Side-chain variants of a minibinder against an archaeal TIGR00289 family protein

The site on this archaeal TIGR00289 family protein poses a mixed chemical problem. Much of it consists of loops, where aromatic rings lie among acidic side chains and glycine backbone. A binder has to cover the rings while giving the polar groups partners to replace the water they lose. All structures and binding outcomes described here are computed, not measured.

Target sequence: MKLGVLFSGGKDSTYALFKAMQNDEVVCLISVISKNKESYMFHTPNIEITDLQAEAIGLPLIKKETKGEKEKELEDLKEVIEEAKEKYEIEGIVTGAIESVYQSERIQKICNDLELKCINPIWKINQEKLLKELVEKKFKVIVSGVFAYKLDESWLGTEIDEDAIKKLVELKEQYQISPSGEGGEIETTVLDAPFFKKRIEILESEKRMDNDSGVFLIKKAKLVNK

Starting binder, 90 residues: MNLDGVPVSLVRYIEGTSDGEIKVLIFAPIDEGDDGDIEDLINFEVRVDEDGEASVTVPEEYEDDVSEEFIERVKKKARKRRRRYLRHNL

The predicted pose of the binder on its target:
Amino acid sequence: MKLGVLFSGGKDSTYALFKAMQNDEVVCLISVISKNKESYMFHTPNIEITDLQAEAIGLPLIKKETKGEKEKELEDLKEVIEEAKEKYEIEGIVTGAIESVYQSERIQKICNDLELKCINPIWKINQEKLLKELVEKKFKVIVSGVFAYKLDESWLGTEIDEDAIKKLVELKEQYQISPSGEGGEIETTVLDAPFFKKRIEILESEKRMDNDSGVFLIKKAKLVNK
Amino acid sequence: MNLDGVPVSLVRYIEGTSDGEIKVLIFAPIDEGDDGDIEDLINFEVRVDEDGEASVTVPEEYEDDVSEEFIERVKKKARKRRRRYLRHNL
């Protein structure tokens, strides 16, 4: 089955892409980019790196900009999915959704309207298991955003490795913080994975902290042979 | 006690509905030891409904200690978390 993947460049959508590649033909990546860049909450850190990630993966990327308005975002998403269907003859959509019933139902409705299958390969995955699988499968995942108490500046730009997982599990036990950041505590950017044809090397970056929130902004990056 | 300057943080996402409602736990650390351990805190359960209206459950012992400005900071944090729940950050 030919699949398009909704792709944000974080760990969830990238792992969903990996899962989809195991049994089906992924033919394109699909991204929606919010025009609202006024706050860290509405500014997805490093969403613009997705062009570089798509090139590293070796798949075409279809992008659509949106204003971030509740119902308009879904119309924009439907339009870009329809464009992908027309251009790449996709038969299904893959999402990295894990827990959001709101998102999964609305994407399923769009897929039903467009006569596409909707596939959520990591739906309800255990969050600690997800992190362990990423490390075991050699994904290079960095922390690009922190939005919870006890997740300070020192986390920004660090790789999620076995030591980071141990620290996140400890924080979950002490403060009930989600280890994989599904609760919005952590945002991530994937720089490499086993199916990447090239890896991403960061050349310039900036950390921005605002009280208990922070982002790791990638200012310059390049593709490097593996 | 005056909580106007005390930071608030998202501790835990509790649940979200298909209508876009969420419930979260937000806390204010009110006593920290020299080593940075939290020795005392206040937990606020916050519901943000499908229209984006936030309601905060204030623990009874602190009802007289919270200002409208502080409650609005708690509500803002919860509304920010809801925007992430609604967005397709997939």
């Amino acid at each position: 089955m030919k699949l398009g993947v909704l792709f944000s460049g974080g760990k969830d959508s990238t792992y969903a892409l990996f899962k989809a590649m195991q049994n089906d033909e992924v033919v394109c990546l699909i991204s929606v980019i919010s025009k609202n860049k006024e706050s860290y909450m509405f500014h997805t850190p490093n969403i613009e790196i997705t062009d570089l990630q798509a090139e590293a993966i070796g798949l075409p990327l279809i992008k659509k900009e949106t204003k971030g308005e509740k119902e308009k975002e879904l119309e924009d998403l439907k339009e870009v999915i329809e464009e992908a269907k027309e251009k790449y003859e996709i038969e299904g959509i893959v999402t990295g959704a894990i827990e959001s019933v709101y998102q999964s139902e609305r994407i399923q409705k769009i897929c039903n309207d467009l006569e596409l299958k909707c596939i959520n390969p990591i739906w309800k995955i255990n969050q600690e298991k997800l992190l362990k699988e990423l490390v075991e499968k050699k994904f290079k995942v960095i922390v690009s955003g922190v939005f919870a108490y006890k997740l300070d500046e020192s986390w920004l730009g660090t790789e999620i490795d076995e030591d980071a997982i141990k620290k996140l599990v400890e924080l979950k036990e002490q403060y009930q913080i989600s280890p994989s950041g599904e609760g919005g505590e952590i945002e991530t950017t994937v720089l490499d994975a086993p199916f990447f044809k090239k890896r991403i090397e960061i050349l310039e970056s900036e950390k921005r902290m605002d009280n208990d929130s922070g982002v790791f902004l990638i200012k310059k990056a390049k593709l490097v042979n593996k | 006690m005056n909580l106007d300057g005390v930071p608030v943080s998202l501790v835990r996402y509790i649940e979200g509905t298909s209508d876009g409602e969420i419930k979260v736990l937000i806390f204010a650390p009110i006593d920290e030891g020299d080593d940075g351990d939290i020795e005392d805190l206040i937990n606020f359960e916050v519901r943000v409904d499908e229209d984006g209206e936030a309601s905060v459950t204030v623990p009874e012992e602190y009802e007289d200690d919270v200002s409208e400005e502080f409650i609005e900071r708690v509500k803002k944090k919860a509304r920010k978390r809801r925007r992430r729940y609604l967005r397709h950050n997939l």

The binder meets the site mainly through its first two strands, its helix and the tail that follows. Each round mutates the template, meaning the best design so far, and is compared with it.

Round 1 makes R83V in the binder's helix, where the arginine rests against target F42. Taken alone, this variant is predicted to bind about as tightly as the template. V83 has no lasting partner, and binder R87 loses its backbone hydrogen bond to target Q103. Neither contact seems essential, and the template is unchanged.

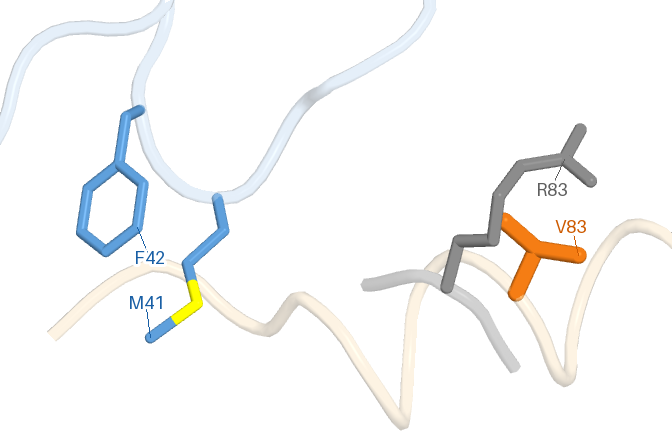
R83V beside target M41 and F42, with the old side chain in gray, the new one in orange and target residues in blue. Each close-up shows one of several predicted models, with close polar atoms joined by dashes; the text goes by what most predictions agree on, which may be fewer bonds.

Round 2 makes R12E in the first strand, replacing an arginine that lies against target Q176 and hydrogen-bonds to it. If R12E is tested, it should come out level with the template. The glutamate makes no steady contact, while binder H88 settles against target Y102. Even a charge reversal appears tolerable here, but it is not kept.

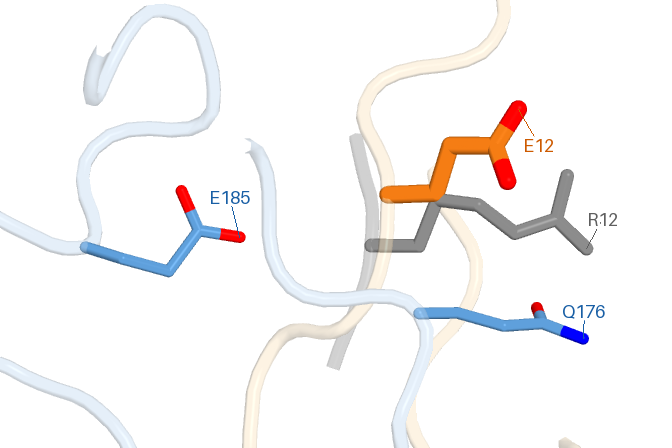
R12E with target Q176 and E185.

Round 3 pairs R12Y, at the same contact with target Q176, with D19I, at a loop residue that grazes target Y102. According to the prediction, the pair makes the binder no better or worse at holding the target. Y12 still leans on target Q176 without the hydrogen bond, and I19 only skims target Y102 and R106. Binder Y85 loses its bond to the backbone of target Y102. The new side chains probably bury little extra surface, and neither is retained.

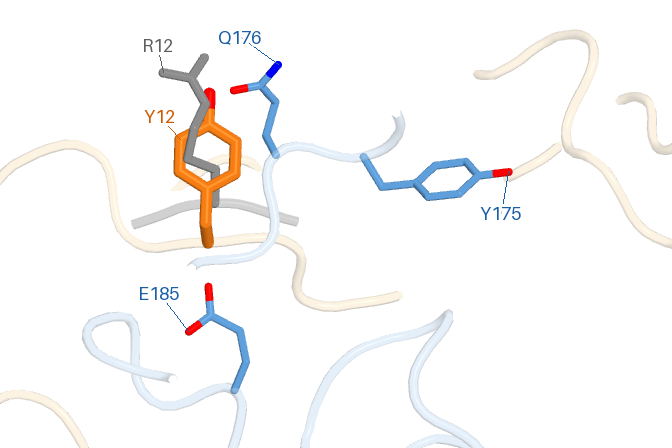
R12Y with target Y175, Q176 and E185.

Round 4 makes S9K in the first strand, where the serine touches target Y149. On its own, this variant is expected to match the template's binding. The lysine keeps that contact, although the backbone-mediated bonds from binder Y85 and R87 to target Y102 and Q103 disappear. The added charge finds no steady acidic partner, which may be why it gains nothing. Serine stays.

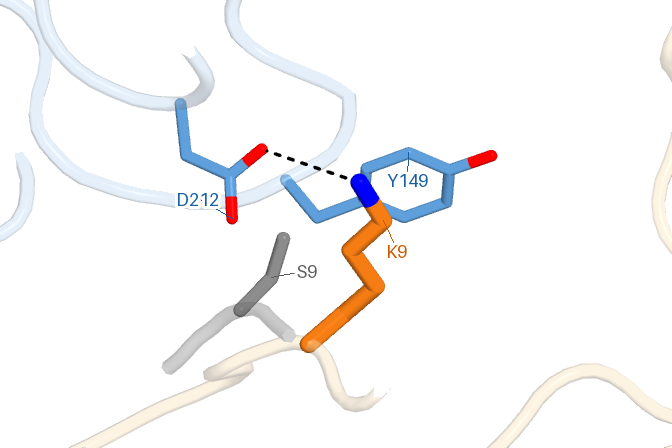
S9K with target Y149 and D212.

Round 5 makes R84W in the helix, where the arginine lies along target F147 and G184. Put to a test, R84W should finish even with the template. The tryptophan keeps target G184 and meets H43 and E187 in place of F147. This looks like an exchange of comparable surfaces, and arginine remains.

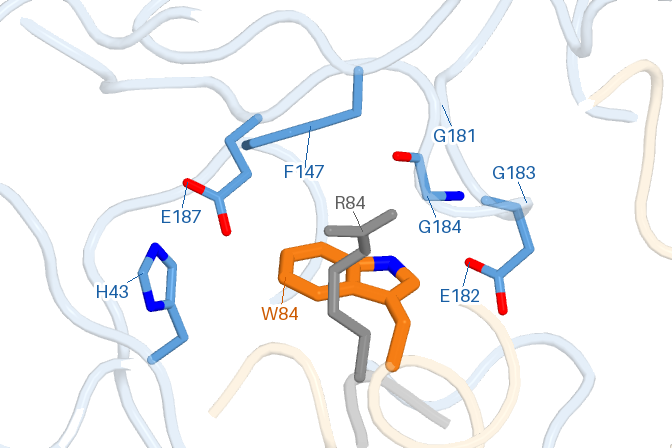
R84W among target H43, F147, G181 to G184 and E187.

Round 6 combines F27K, at a second-strand ring resting on target Y149, with H88K, at a tail residue touching target E73. The prediction is that the binder holds the target about as well as before. K27 only brushes target Y175 and Q176, K88 only brushes target Q103 and G181, and binder Y85 comes away from target Y102. The contacts do not explain why these losses cost so little. Neither mutation carries forward.

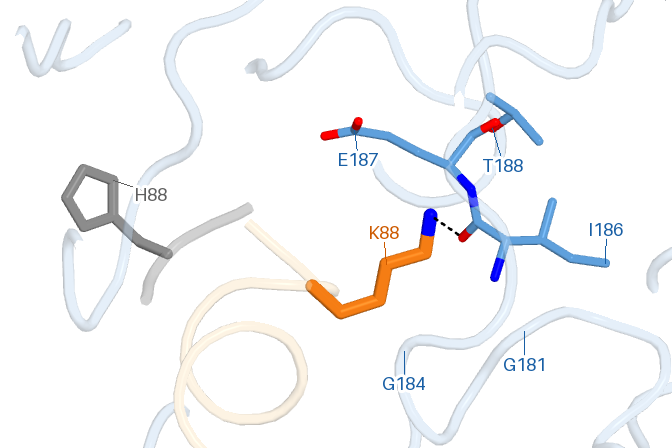
H88K with target G181, G184, I186, E187 and T188, the old binder laid onto the new pose.

Round 7 makes F27V, again replacing the ring on target Y149. Taken alone, the modelled variant may well bind more tightly than the template. Valine preserves the contact, while binder V11 now reaches target I177 and the backbone of binder Y13 hydrogen-bonds to target E185. A compact, strand-favoring hydrophobe may let the neighboring strand approach while still covering the tyrosine, which lysine did not cover. F27V enters the template.

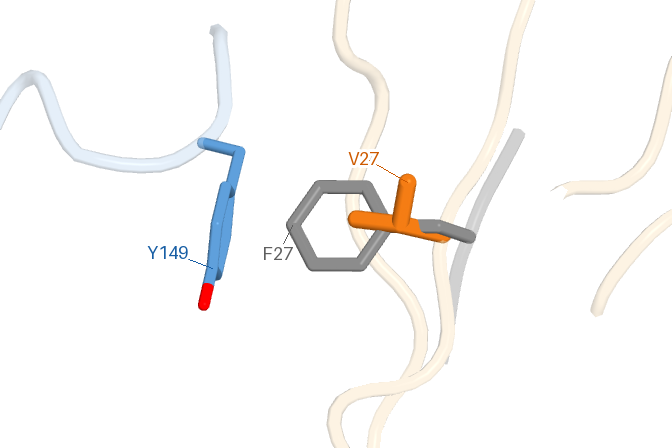
F27V with target Y149.

Round 8 combines T17S, at a first-strand residue grazing target Y102, with R83V, at a helix arginine that now forms a salt bridge with target E38. If the pair is tested, it should come out level with the template. S17 remains marginal and V83 has no stable contact. Binder R87 gains a salt bridge with target E73 and the backbone of binder H88 bonds to target Q103, perhaps offsetting the lost bridge and the lost bond from binder Y13 to target E185. The template stands.

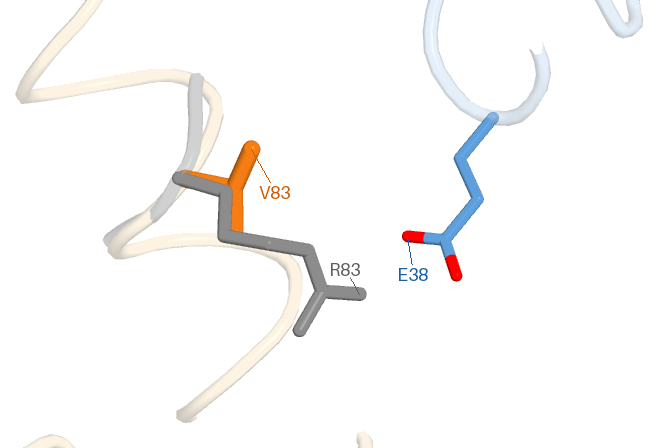
R83V with target E38.

Round 9 makes D19W in the loop that skims target Y102 and R106. According to the prediction, it leaves the binder's hold no better or worse. The tryptophan finds no steady partner and the pose shifts. Binder E15 engages target S100, the backbone of binder Y13 trades target E185 for G183, and binder S18 loses target R106. Bulk seems to have little to cover here, and D19W is dropped.

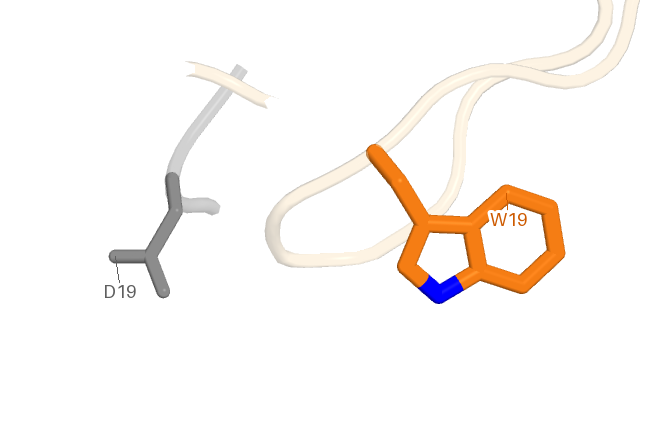
D19W, with the old binder laid onto the new pose and no target residue near enough to draw.

Round 10 makes R12N, where the arginine lies against target Q176 and now bonds to its backbone. By itself, this variant is predicted to bind less tightly than the template, and it is set aside. Asparagine makes only glancing contact with target Q176, S178 and E185. Binder Y13 loses its backbone bond to target E185, though binder G36 gains one to target K150. Shorter reach may matter. Lost charge alone is a poor explanation, since glutamate and tyrosine were tolerated, albeit on the earlier template.

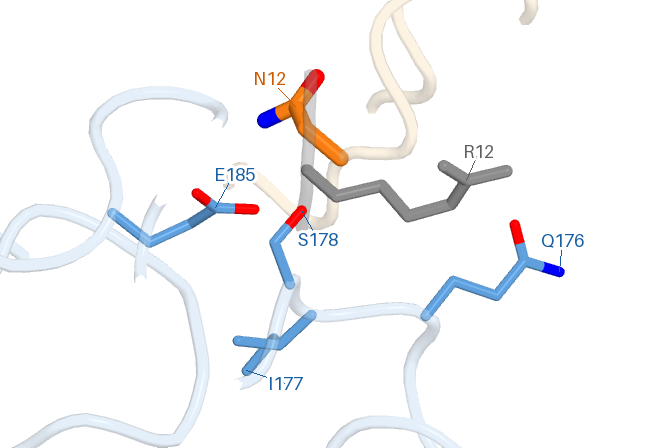
R12N with target Q176, I177, S178 and E185.

Round 11 combines Y13T and H88K. The first-strand tyrosine sits on target G183 and bonds through its backbone to target E185, while the tail histidine hardly reaches target Q103. If tested, the pair should come out far ahead of the template. T13 hydrogen-bonds to the backbone of target G183, and K88 forms a salt bridge with target E182 and a backbone bond to target Q103. The pose shifts: the backbones of binder V8 and L10 bond to target N211 and D212, and binder V11 moves from target I177 to Y149. A small hydroxyl side chain and a cation plausibly suit this acidic, glycine-rich loop. Neither mutation is isolated, and H88K brought no gain alongside F27K, so the credit belongs to the pair. Both join the template.

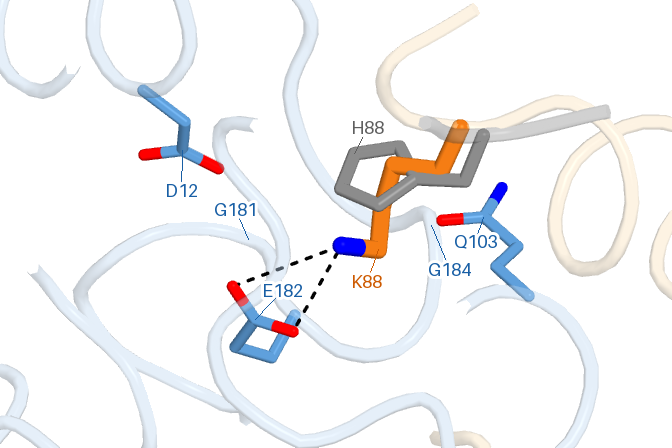
H88K with target D12, Q103, G181, E182 and G184.

Round 12 makes K77F at a helix lysine that forms a salt bridge with target D212. According to the prediction, K77F makes the binder worse at holding the target. The ring touches the aspartate but cannot balance its charge, and binder V8, S9 and L10 lose their contacts with target N211 and D212. New contacts, including a bridge from binder R81 to target D212, apparently fail to compensate. Lysine stays.

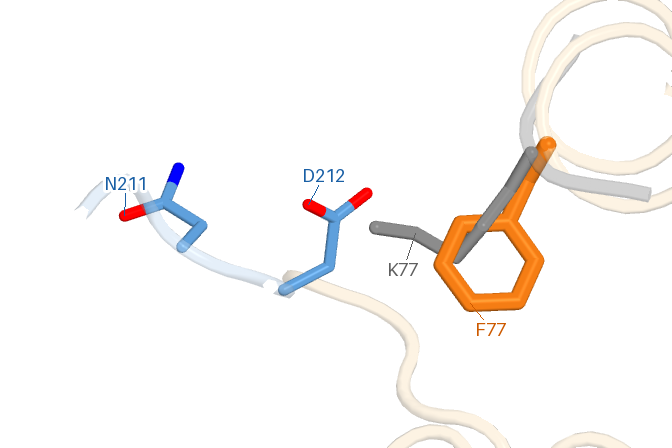
K77F with target N211 and D212.

Round 13 makes L10S at a first-strand leucine whose backbone hydrogen-bonds to target Y149 and D212. Taken alone, the modelled variant may well bind as tightly as the template. Serine keeps those bonds and adds its own to target D212 and the backbone of target F147. These may merely repay the cost of removing water from the hydroxyl. L10S is not adopted.

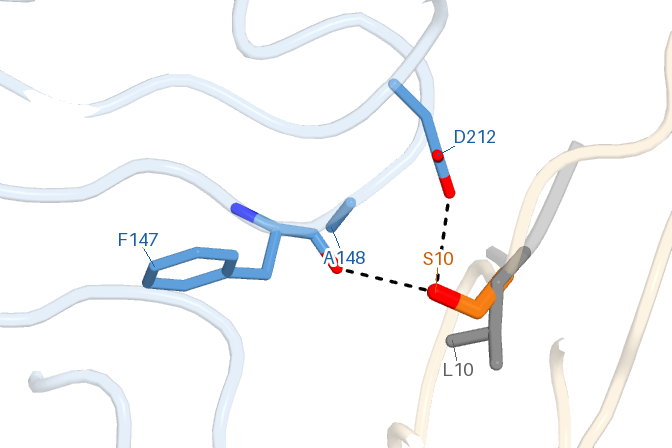
L10S with target F147, A148 and D212.

Round 14 combines G20I, at a second-strand glycine in faint contact with target Y102, with K88Q, at the lysine engaging target E182 and Q103. In a test, this pair should fall behind the template. I20 has no steady partner, and Q88 bonds to the backbone of target E182 and G184 but loses the salt bridge. Binder V8, S9 and L10 also lose contacts, although binder E15 gains target S100 and V101. The missing charge is a likely cause, but replacing a flexible glycine could also contribute. Both mutations are dropped.

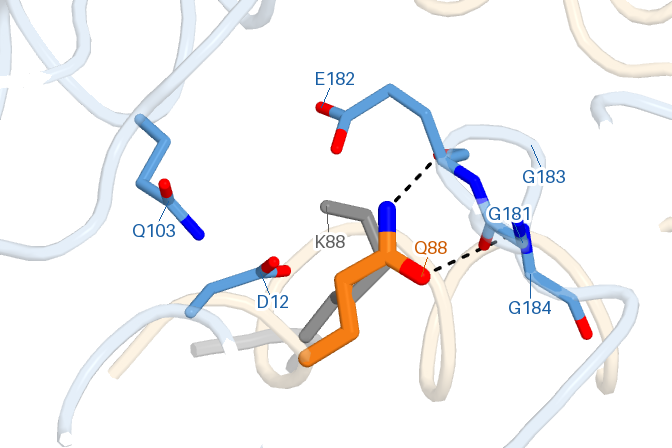
K88Q with target D12, Q103 and G181 to G184.

Round 15 makes L10P, at the leucine with backbone bonds to target Y149 and D212. According to the prediction, L10P makes the binder better at holding the target. Proline keeps the backbone pairing with target Y149 but, lacking an amide hydrogen, gives up the bond to target D212, which binder S9 now supplies. Binder V11 moves from target Y149 to Q176 and I177, while binder V8 and S18 lose target N211 and V101. Since leucine and serine fare alike, the ring may help by fixing the backbone in a suitable shape. L10P is kept.

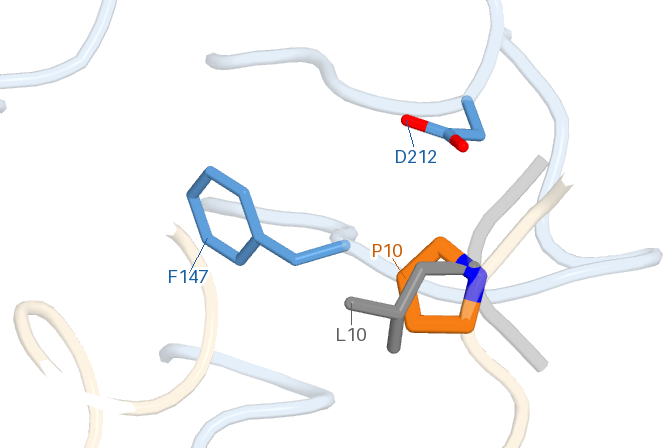
L10P with target F147 and D212.

The best design of the series carries L10P, Y13T, F27V and H88K. It is predicted to bind far better than the start, and its interface is modelled with confidence.

Final sequence: MNLDGVPVSPVRTIEGTSDGEIKVLIVAPIDEGDDGDIEDLINFEVRVDEDGEASVTVPEEYEDDVSEEFIERVKKKARKRRRRYLRKNL

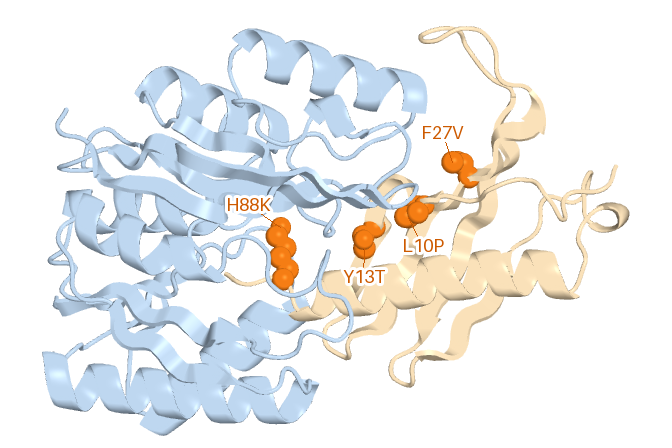
The final complex, with the target in pale blue, the binder in pale orange and the side chains that differ from the start as orange spheres.

The predictions favor a binder whose strands fit closely through compact side chains: proline at 10 pairing with the backbone of target Y149, valine at 27 against the same residue, and threonine at 13 bonding to target G183, the last in combination with lysine at 88. They also favor positive charge facing the target's acids. In the final model, binder K77 meets target D212, K88 meets target D12 and E182, and R81 and R84 meet target E185 and E187, although tryptophan was tolerated at 84 on the starting template. Binder position 12 seems to need enough length to reach target Q176.

The changes to avoid are phenylalanine at 77, asparagine at 12, and glutamine at 88 together with isoleucine at 20. Hydrophobic bulk at 19, a positive charge at 9 and extra hydrogen bonds at 10 bring no predicted gain.